Nanobody recognition of Xylella fastidiosa RimM

A tryptophan set in a helix, offering both an aromatic ring and backbone hydrogen bonds, marks this site on the ribosome maturation factor RimM of Xylella fastidiosa. All structures and binding effects described here are computed, not measured.

The target sequence: MKDNERRILLGRVVGGFGLRGEIKIESWTEPRDAIFRYQPWLLRSPTGTESMLNGARGYETGKRLIATFPGINDRNGVEAICGTEIYVPRSALPPPHPDEYYWVDLEGLQVHTLEGVVLGSVSHLFSNGANDVIVIHGERERLIPFVQPDYVKSVDFEAERIVVDWDPEF

The starting nanobody: QLQLVESGGGLVQAGGSMRLSCAASGTISAYVMGWHRQAPGKQRELVAKIVRGRTYYDDSVKGRFTISRDNTKNTVYLQMNSLKVEDTAVYYCAASRLYIVSPTYWGQGTQVTVSS

Computed backbone of the complex, before any changes:
Amino acid sequence: MKDNERRILLGRVVGGFGLRGEIKIESWTEPRDAIFRYQPWLLRSPTGTESMLNGARGYETGKRLIATFPGINDRNGVEAICGTEIYVPRSALPPPHPDEYYWVDLEGLQVHTLEGVVLGSVSHLFSNGANDVIVIHGERERLIPFVQPDYVKSVDFEAERIVVDWDPEF
Amino acid sequence: QLQLVESGGGLVQAGGSMRLSCAASGTISAYVMGWHRQAPGKQRELVAKIVRGRTYYDDSVKGRFTISRDNTKNTVYLQMNSLKVEDTAVYYCAASRLYIVSPTYWGQGTQVTVSS
Repeated sequence: MKDNERRILLGRVVGGFGLRGEIKIESWTEPRDAIFRYQPWLLRSPTGTESMLNGARGYETGKRLIATFPGINDRNGVEAICGTEIYVPRSALPPPHPDEYYWVDLEGLQVHTLEGVVLGSVSHLFSNGANDVIVIHGERERLIPFVQPDYVKSVDFEAERIVVDWDPEF
Repeated sequence: QLQLVESGGGLVQAGGSMRLSCAASGTISAYVMGWHRQAPGKQRELVAKIVRGRTYYDDSVKGRFTISRDNTKNTVYLQMNSLKVEDTAVYYCAASRLYIVSPTYWGQGTQVTVSS
């Protein structure tokens, strides 16, 4: 099976800025302009066509994040890419801060109870608005709030294991 | 470290309207922003959240409440219309990082009381 590098949706082309091919971008990085450090980007058009982009440049101005893309120099070029999603490959992202974990780094880790019962592996995470929630694929699907130290006792990337305080009957 | 401060709560008659605000101490563009409420004797529950411009509402408030955000002011709003006595609760603003497990930030809460 070929490896696909994991990617994270961190931006979107919103529209044009001026007449010379500058582009308004929405960014979900912190800070907003950090997205320019996380290149190359995988661009996905609204129709699903994908391409790679390197060499985007930009700056933040008040309410807006403004970019230029190589090869896009006028309003018509920007209009052609409006709605394009910007994905960042995992390899372009910095290490997380202490006690933080990228969701994509947790995917595939094996989940054990404190008693050593194997619950399965992490399929994905989502936010329920209050907590991040681990979705575990095993004999049945389980949902465990990612709450340290109450439910999640350890995350060990070398062992590829998460230890939880959880009743396996739930 | 993001700090959240709610305002706009108070007493309102049933059928009335109220707008809550949540001011953040920093940029909120990378966060899932939400409103939660806790009625006396009940668990805190999600009311509404906004993720990358898309909104979700609990069924009990759909059509009556609207969440919005202003990233230039680092502020999230909850517009509450057609209020019912059952909406009486402490309302909390919450922020969680998108794509990263990290602590959820909570405000101190603002009381909303709906009288009949």

Numbering is sequential along each chain, with no antibody scheme. The tryptophan is target W103. Binder CDR3 residues Y99 and V101 pair their backbones with target W103 and Y101 respectively, while binder R52 and L98 rest against target W28. Each variant is compared with its template, the best design so far.

The swaps A30L and S96N are predicted to be very damaging. Binder A30 grazes target W28 to E30, and S96 hydrogen-bonds to target S127. Leucine may crowd that first loop, but the variant has no reliable modelled placement.

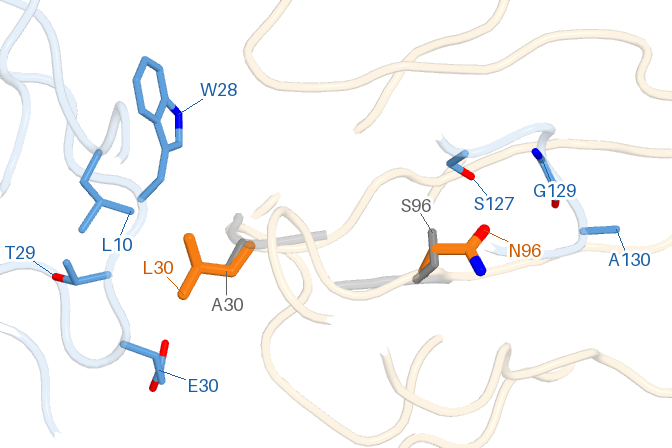
A30L and S96N near target W28, E30 and S127, with old side chains gray, new ones orange and target residues blue. Dashes in these pictures mark polar contacts in a single prediction; the discussion ignores those that don't recur across predictions.

With R52L, R97K and T104F, predicted binding is reduced. The leucine reaches target L9 and the lysine forms a salt bridge with target E100, but phenylalanine cannot keep threonine's hydrogen bond to the target A130 backbone. The added contacts may not repay that loss.

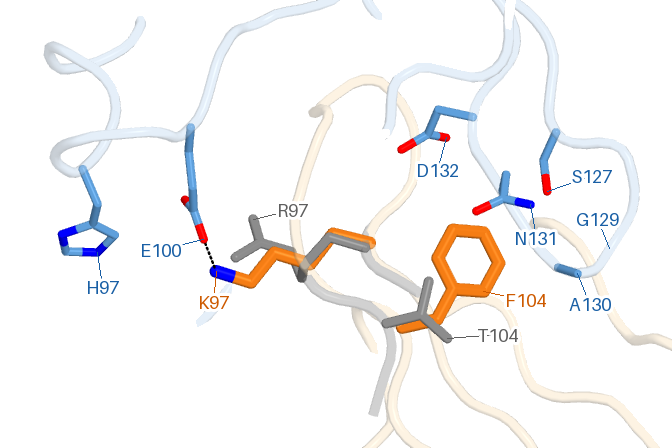
T104F and R97K beside target E100, A130 and N131.

Together, I100T, S102G and P103R are predicted to be beneficial, and all enter the template. The binder shifts, and T100 adds contact with target Y101 and a backbone hydrogen bond to target W103. Where proline had no lasting partner, R103 lies against target H97 and E100 and hydrogen-bonds to the P98 backbone. Arginine plausibly suits this acidic loop, and glycine may ease the fit.

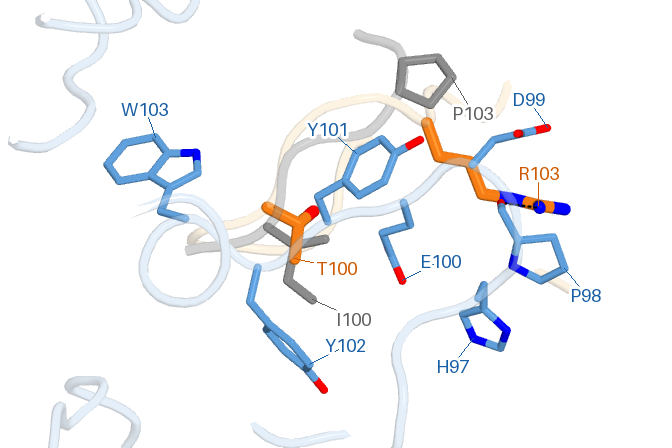
I100T and P103R along target H97 to W103.

Predicted binding is greatly reduced by G26H, S29N and T100K. Binder N29 gains hydrogen bonds to the target backbone, and K100 pairs with target E100. However, the binder moves, and threonine's links to target Y101 and W103 disappear, suggesting that a charge pair is a poor substitute for them.

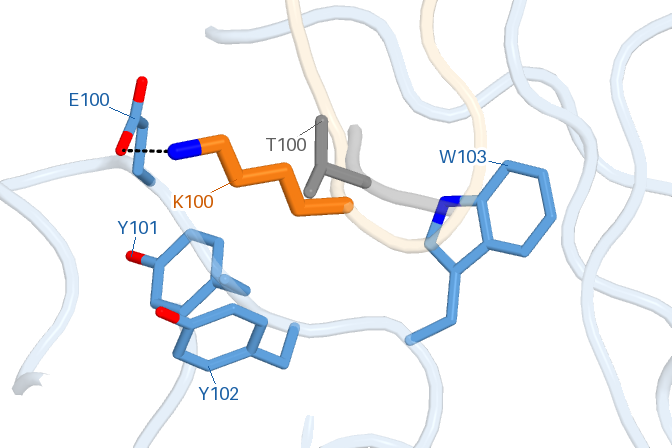
T100K beside target E100 to W103.

The combination V32D, S96K and L98I is predicted to be advantageous and is carried forward. Binder K96 forms a salt bridge with target D132, where serine had no stable contact. I98 keeps leucine's hydrophobic contact with target W28, and binder D32 finds no regular partner. The new charge pair may help, but its share is not isolated.

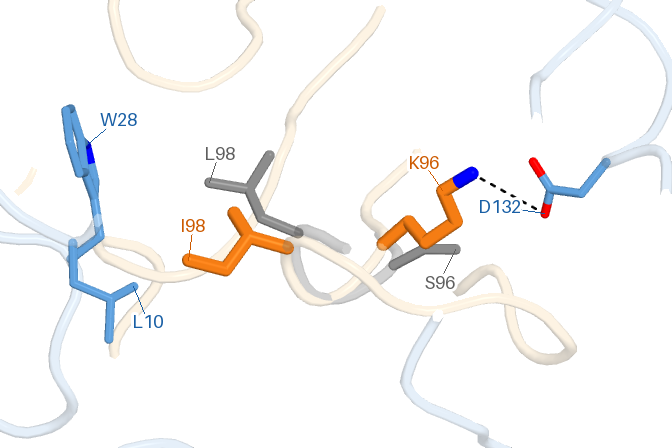
L98I and S96K near target L10, W28 and D132.

With R52I and K96L, predicted binding is slightly improved, and both join the template. Isoleucine takes over arginine's contact with target W28, offering the ring a compact nonpolar surface. Leucine gives up the salt bridge to target D132, so that pairing appears dispensable.

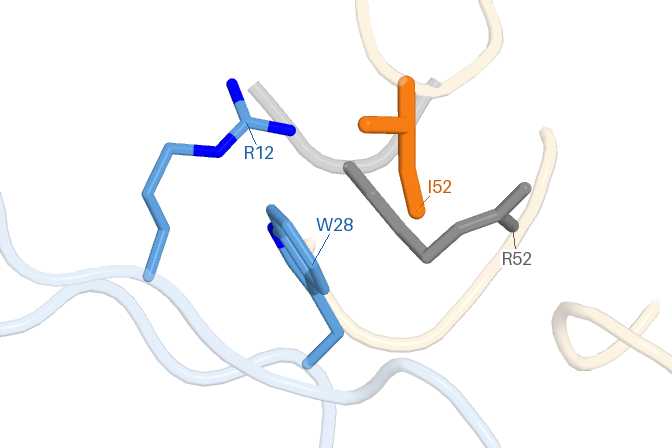
R52I near target R12 and W28.

Introducing T100H, V101F and G102F is predicted to be highly deleterious. In the template, binder V101 nestles among target Y101, W103, L125, D132 and F146. No dependable complex emerges for the variant, perhaps because three consecutive rings overfill this stretch.

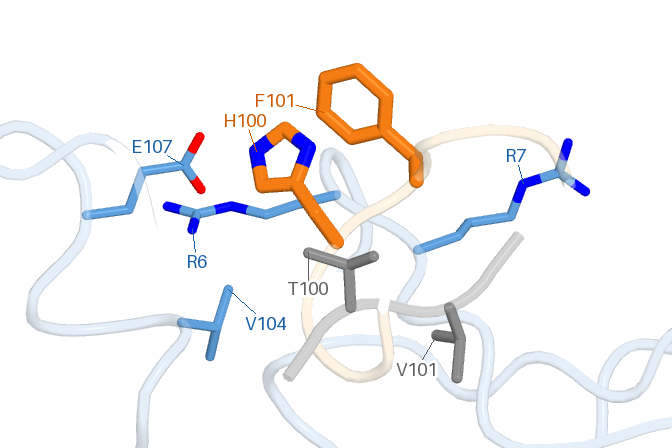
V101F and T100H near target R6, R7, V104 and E107, with the old binder overlaid on the new pose.

S29K, V101A and Y105N are predicted to be severely damaging. Binder S29 and Y105 only skim the target, whereas shortening valine would leave its largely hydrophobic pocket underfilled. That is a plausible cause, although the new arrangement is uncertain.

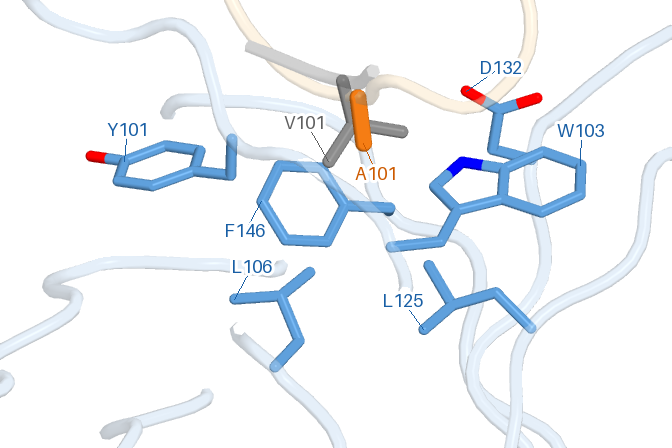
V101A among target Y101, W103, L125 and F146.

For T100R, G102S and R103P, predicted binding is sharply reduced, with no trustworthy placement. Binder R103 in the template pairs its backbone with target D99. Proline lacks both an amide hydrogen and arginine's reach, and losing the adjacent glycine may further restrict the loop.

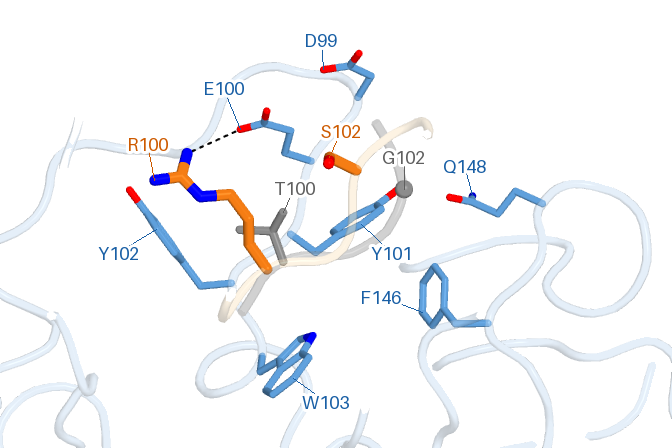
T100R and G102S near target D99 to W103, F146 and Q148.

The pair I52R and R103P is predicted to be strongly deleterious. Binder position 52 leaves target W28, and proline touches target D99 without arginine's hydrogen bonds. Since earlier templates accommodate R52, the proline is the likelier cause.

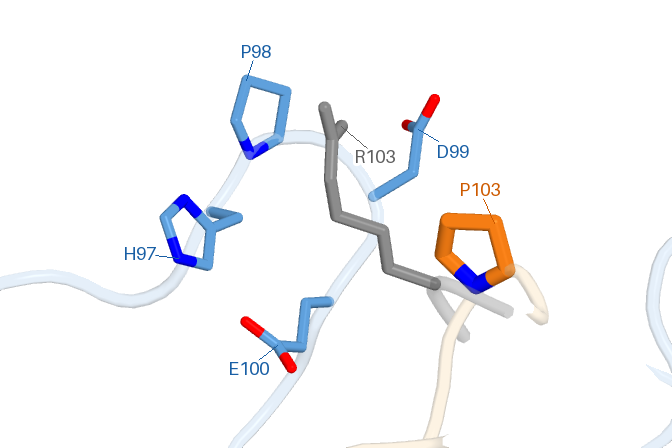
R103P beside target H97 to E100.

Combining A30G, I98L and R103P is predicted to be very damaging. The swaps alter side chains that meet target T29 and E30, L10 and W28, and the acidic loop, respectively. Proline again removes arginine's hold, but the modelled complex is too uncertain to show which contacts survive.

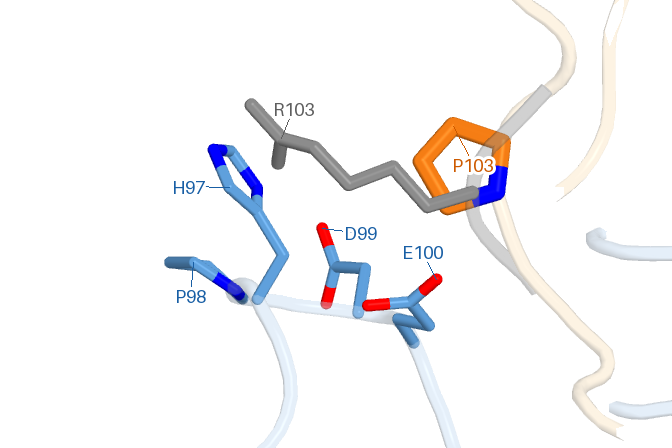
R103P near target H97, P98, D99 and E100.

Predicted binding is much reduced with L96K, R97P and R103G. Lysine regains the salt bridge to target D132, but replacing binder R97 removes those to target E30 and E100, and glycine only brushes the acidic loop. The two arginines together appear to be worth more than the recovered pair, though backbone changes may also contribute.

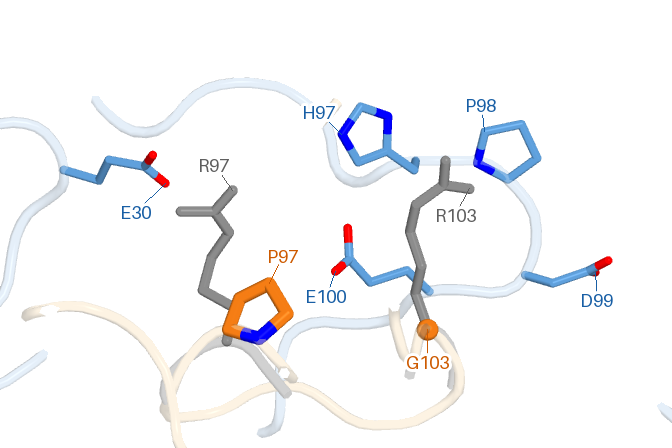
R103G and R97P near target E30 and H97 to E100.

T100K with V101Y is predicted to be highly deleterious, leaving no well-defined complex. Tyrosine brings a large ring and a hydroxyl to the pocket that valine occupies. Alongside the phenylalanine and alanine variants, this suggests a narrow size preference, although each carries other swaps.

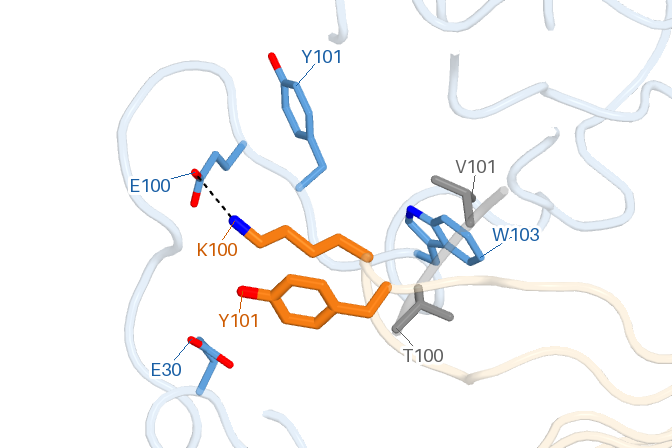
V101Y and T100K near target E30, E100, Y101 and W103, with the old binder overlaid on the new pose.

With Y56N, Y99W and R103N, predicted binding is reduced. Binder W99 keeps tyrosine's contacts with target I8, L9 and W103 and adds a hydrogen bond to the L9 backbone. The cost more probably lies with N56, which loses target G129, or N103, which stays against the acidic loop without arginine's charge or hydrogen bonds.

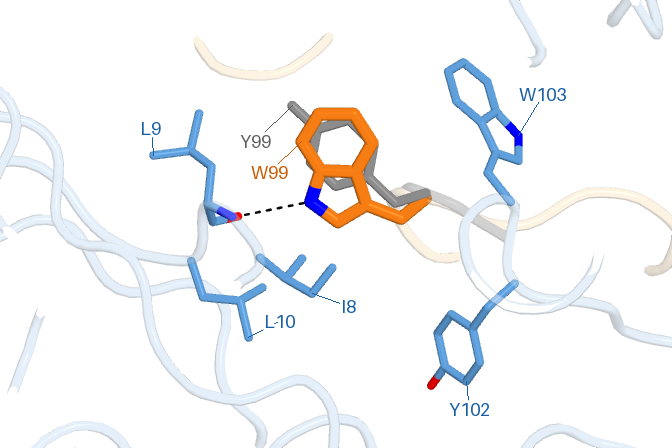
Y99W beside target I8, L9 and W103.

The swaps T100I, G102S and R103P are predicted to be severely damaging, and no convincing placement remains. They restore the starting residues of this segment, which supports the view that binder T100, G102 and R103 jointly secure CDR3 along target H97 to W103.

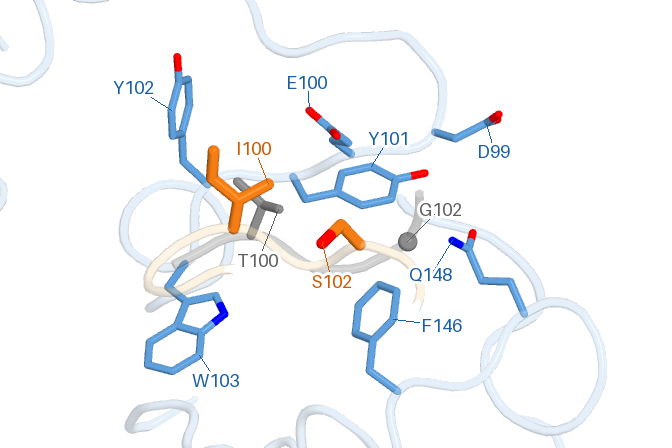
T100I and G102S near target D99 to W103 and F146.

For A30N, Y99L and T100H, predicted binding is greatly reduced. Leucine removes the aromatic ring lying against target I8, L9 and W103, while the other swaps enlarge residues already touching the target. Either change could spoil the fit, but the geometry is unresolved.

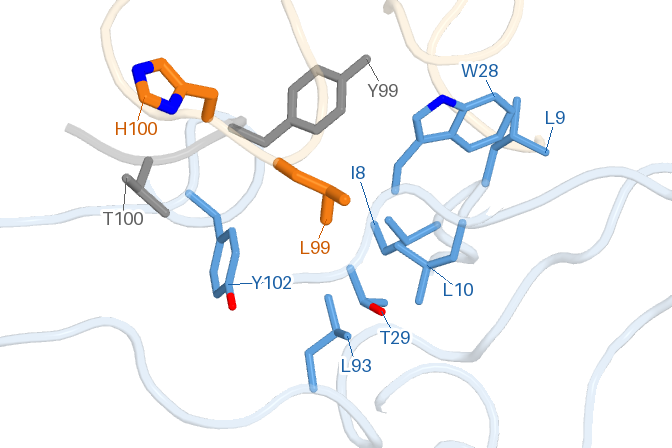
Y99L and T100H near target I8, L9, L10 and Y102.

A30G, I52R and T100G are predicted to be strongly deleterious. The glycines strip away side chains that meet target T29, E30 and E100 to Y102, and arginine puts charge back at the position facing target W28. Lost packing and looser loops are possible causes, with no reliable structure to decide between them.

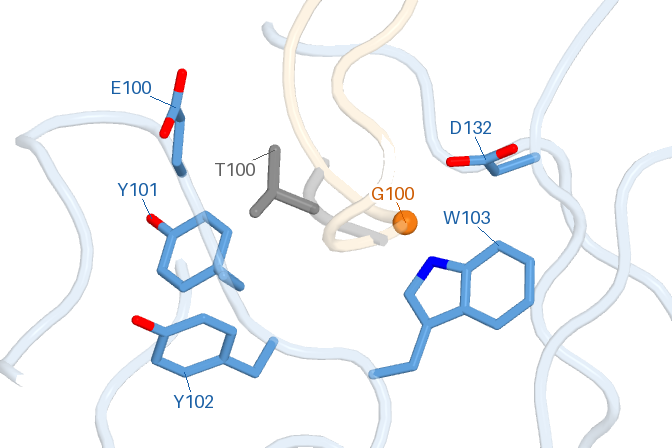
T100G near target E100 to W103 and D132.

The best design is the template completed by R52I and K96L. It differs from the start by V32D, R52I, S96L, L98I, I100T, S102G and P103R. Its predicted binding is greatly improved, and its interface is modelled with confidence.

Its sequence: QLQLVESGGGLVQAGGSMRLSCAASGTISAYDMGWHRQAPGKQRELVAKIVIGRTYYDDSVKGRFTISRDNTKNTVYLQMNSLKVEDTAVYYCAALRIYTVGRTYWGQGTQVTVSS

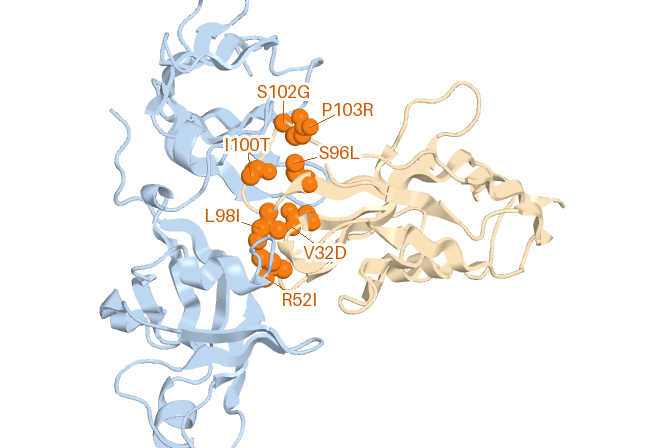
The final complex, with the target pale blue, the binder pale orange and side chains that differ from the start as orange spheres.

The predictions favor a CDR3 whose backbone pairs with target D99, Y101 and W103. On the binder, that means an aromatic residue at 99, threonine at 100, a valine-sized hydrophobic group at 101 and glycine at 102, flanked by arginines at 97 and 103 facing acidic target residues. Aliphatic side chains at binder 52 and 98 cover target W28, and alanine at 30 fits against target T29 and E30.

Because the swaps come in groups, these individual preferences are inferences. The predictions disfavor resizing binder positions 30, 100 or 101, replacing R103, and gaining a salt bridge at the expense of the backbone pairing along CDR3.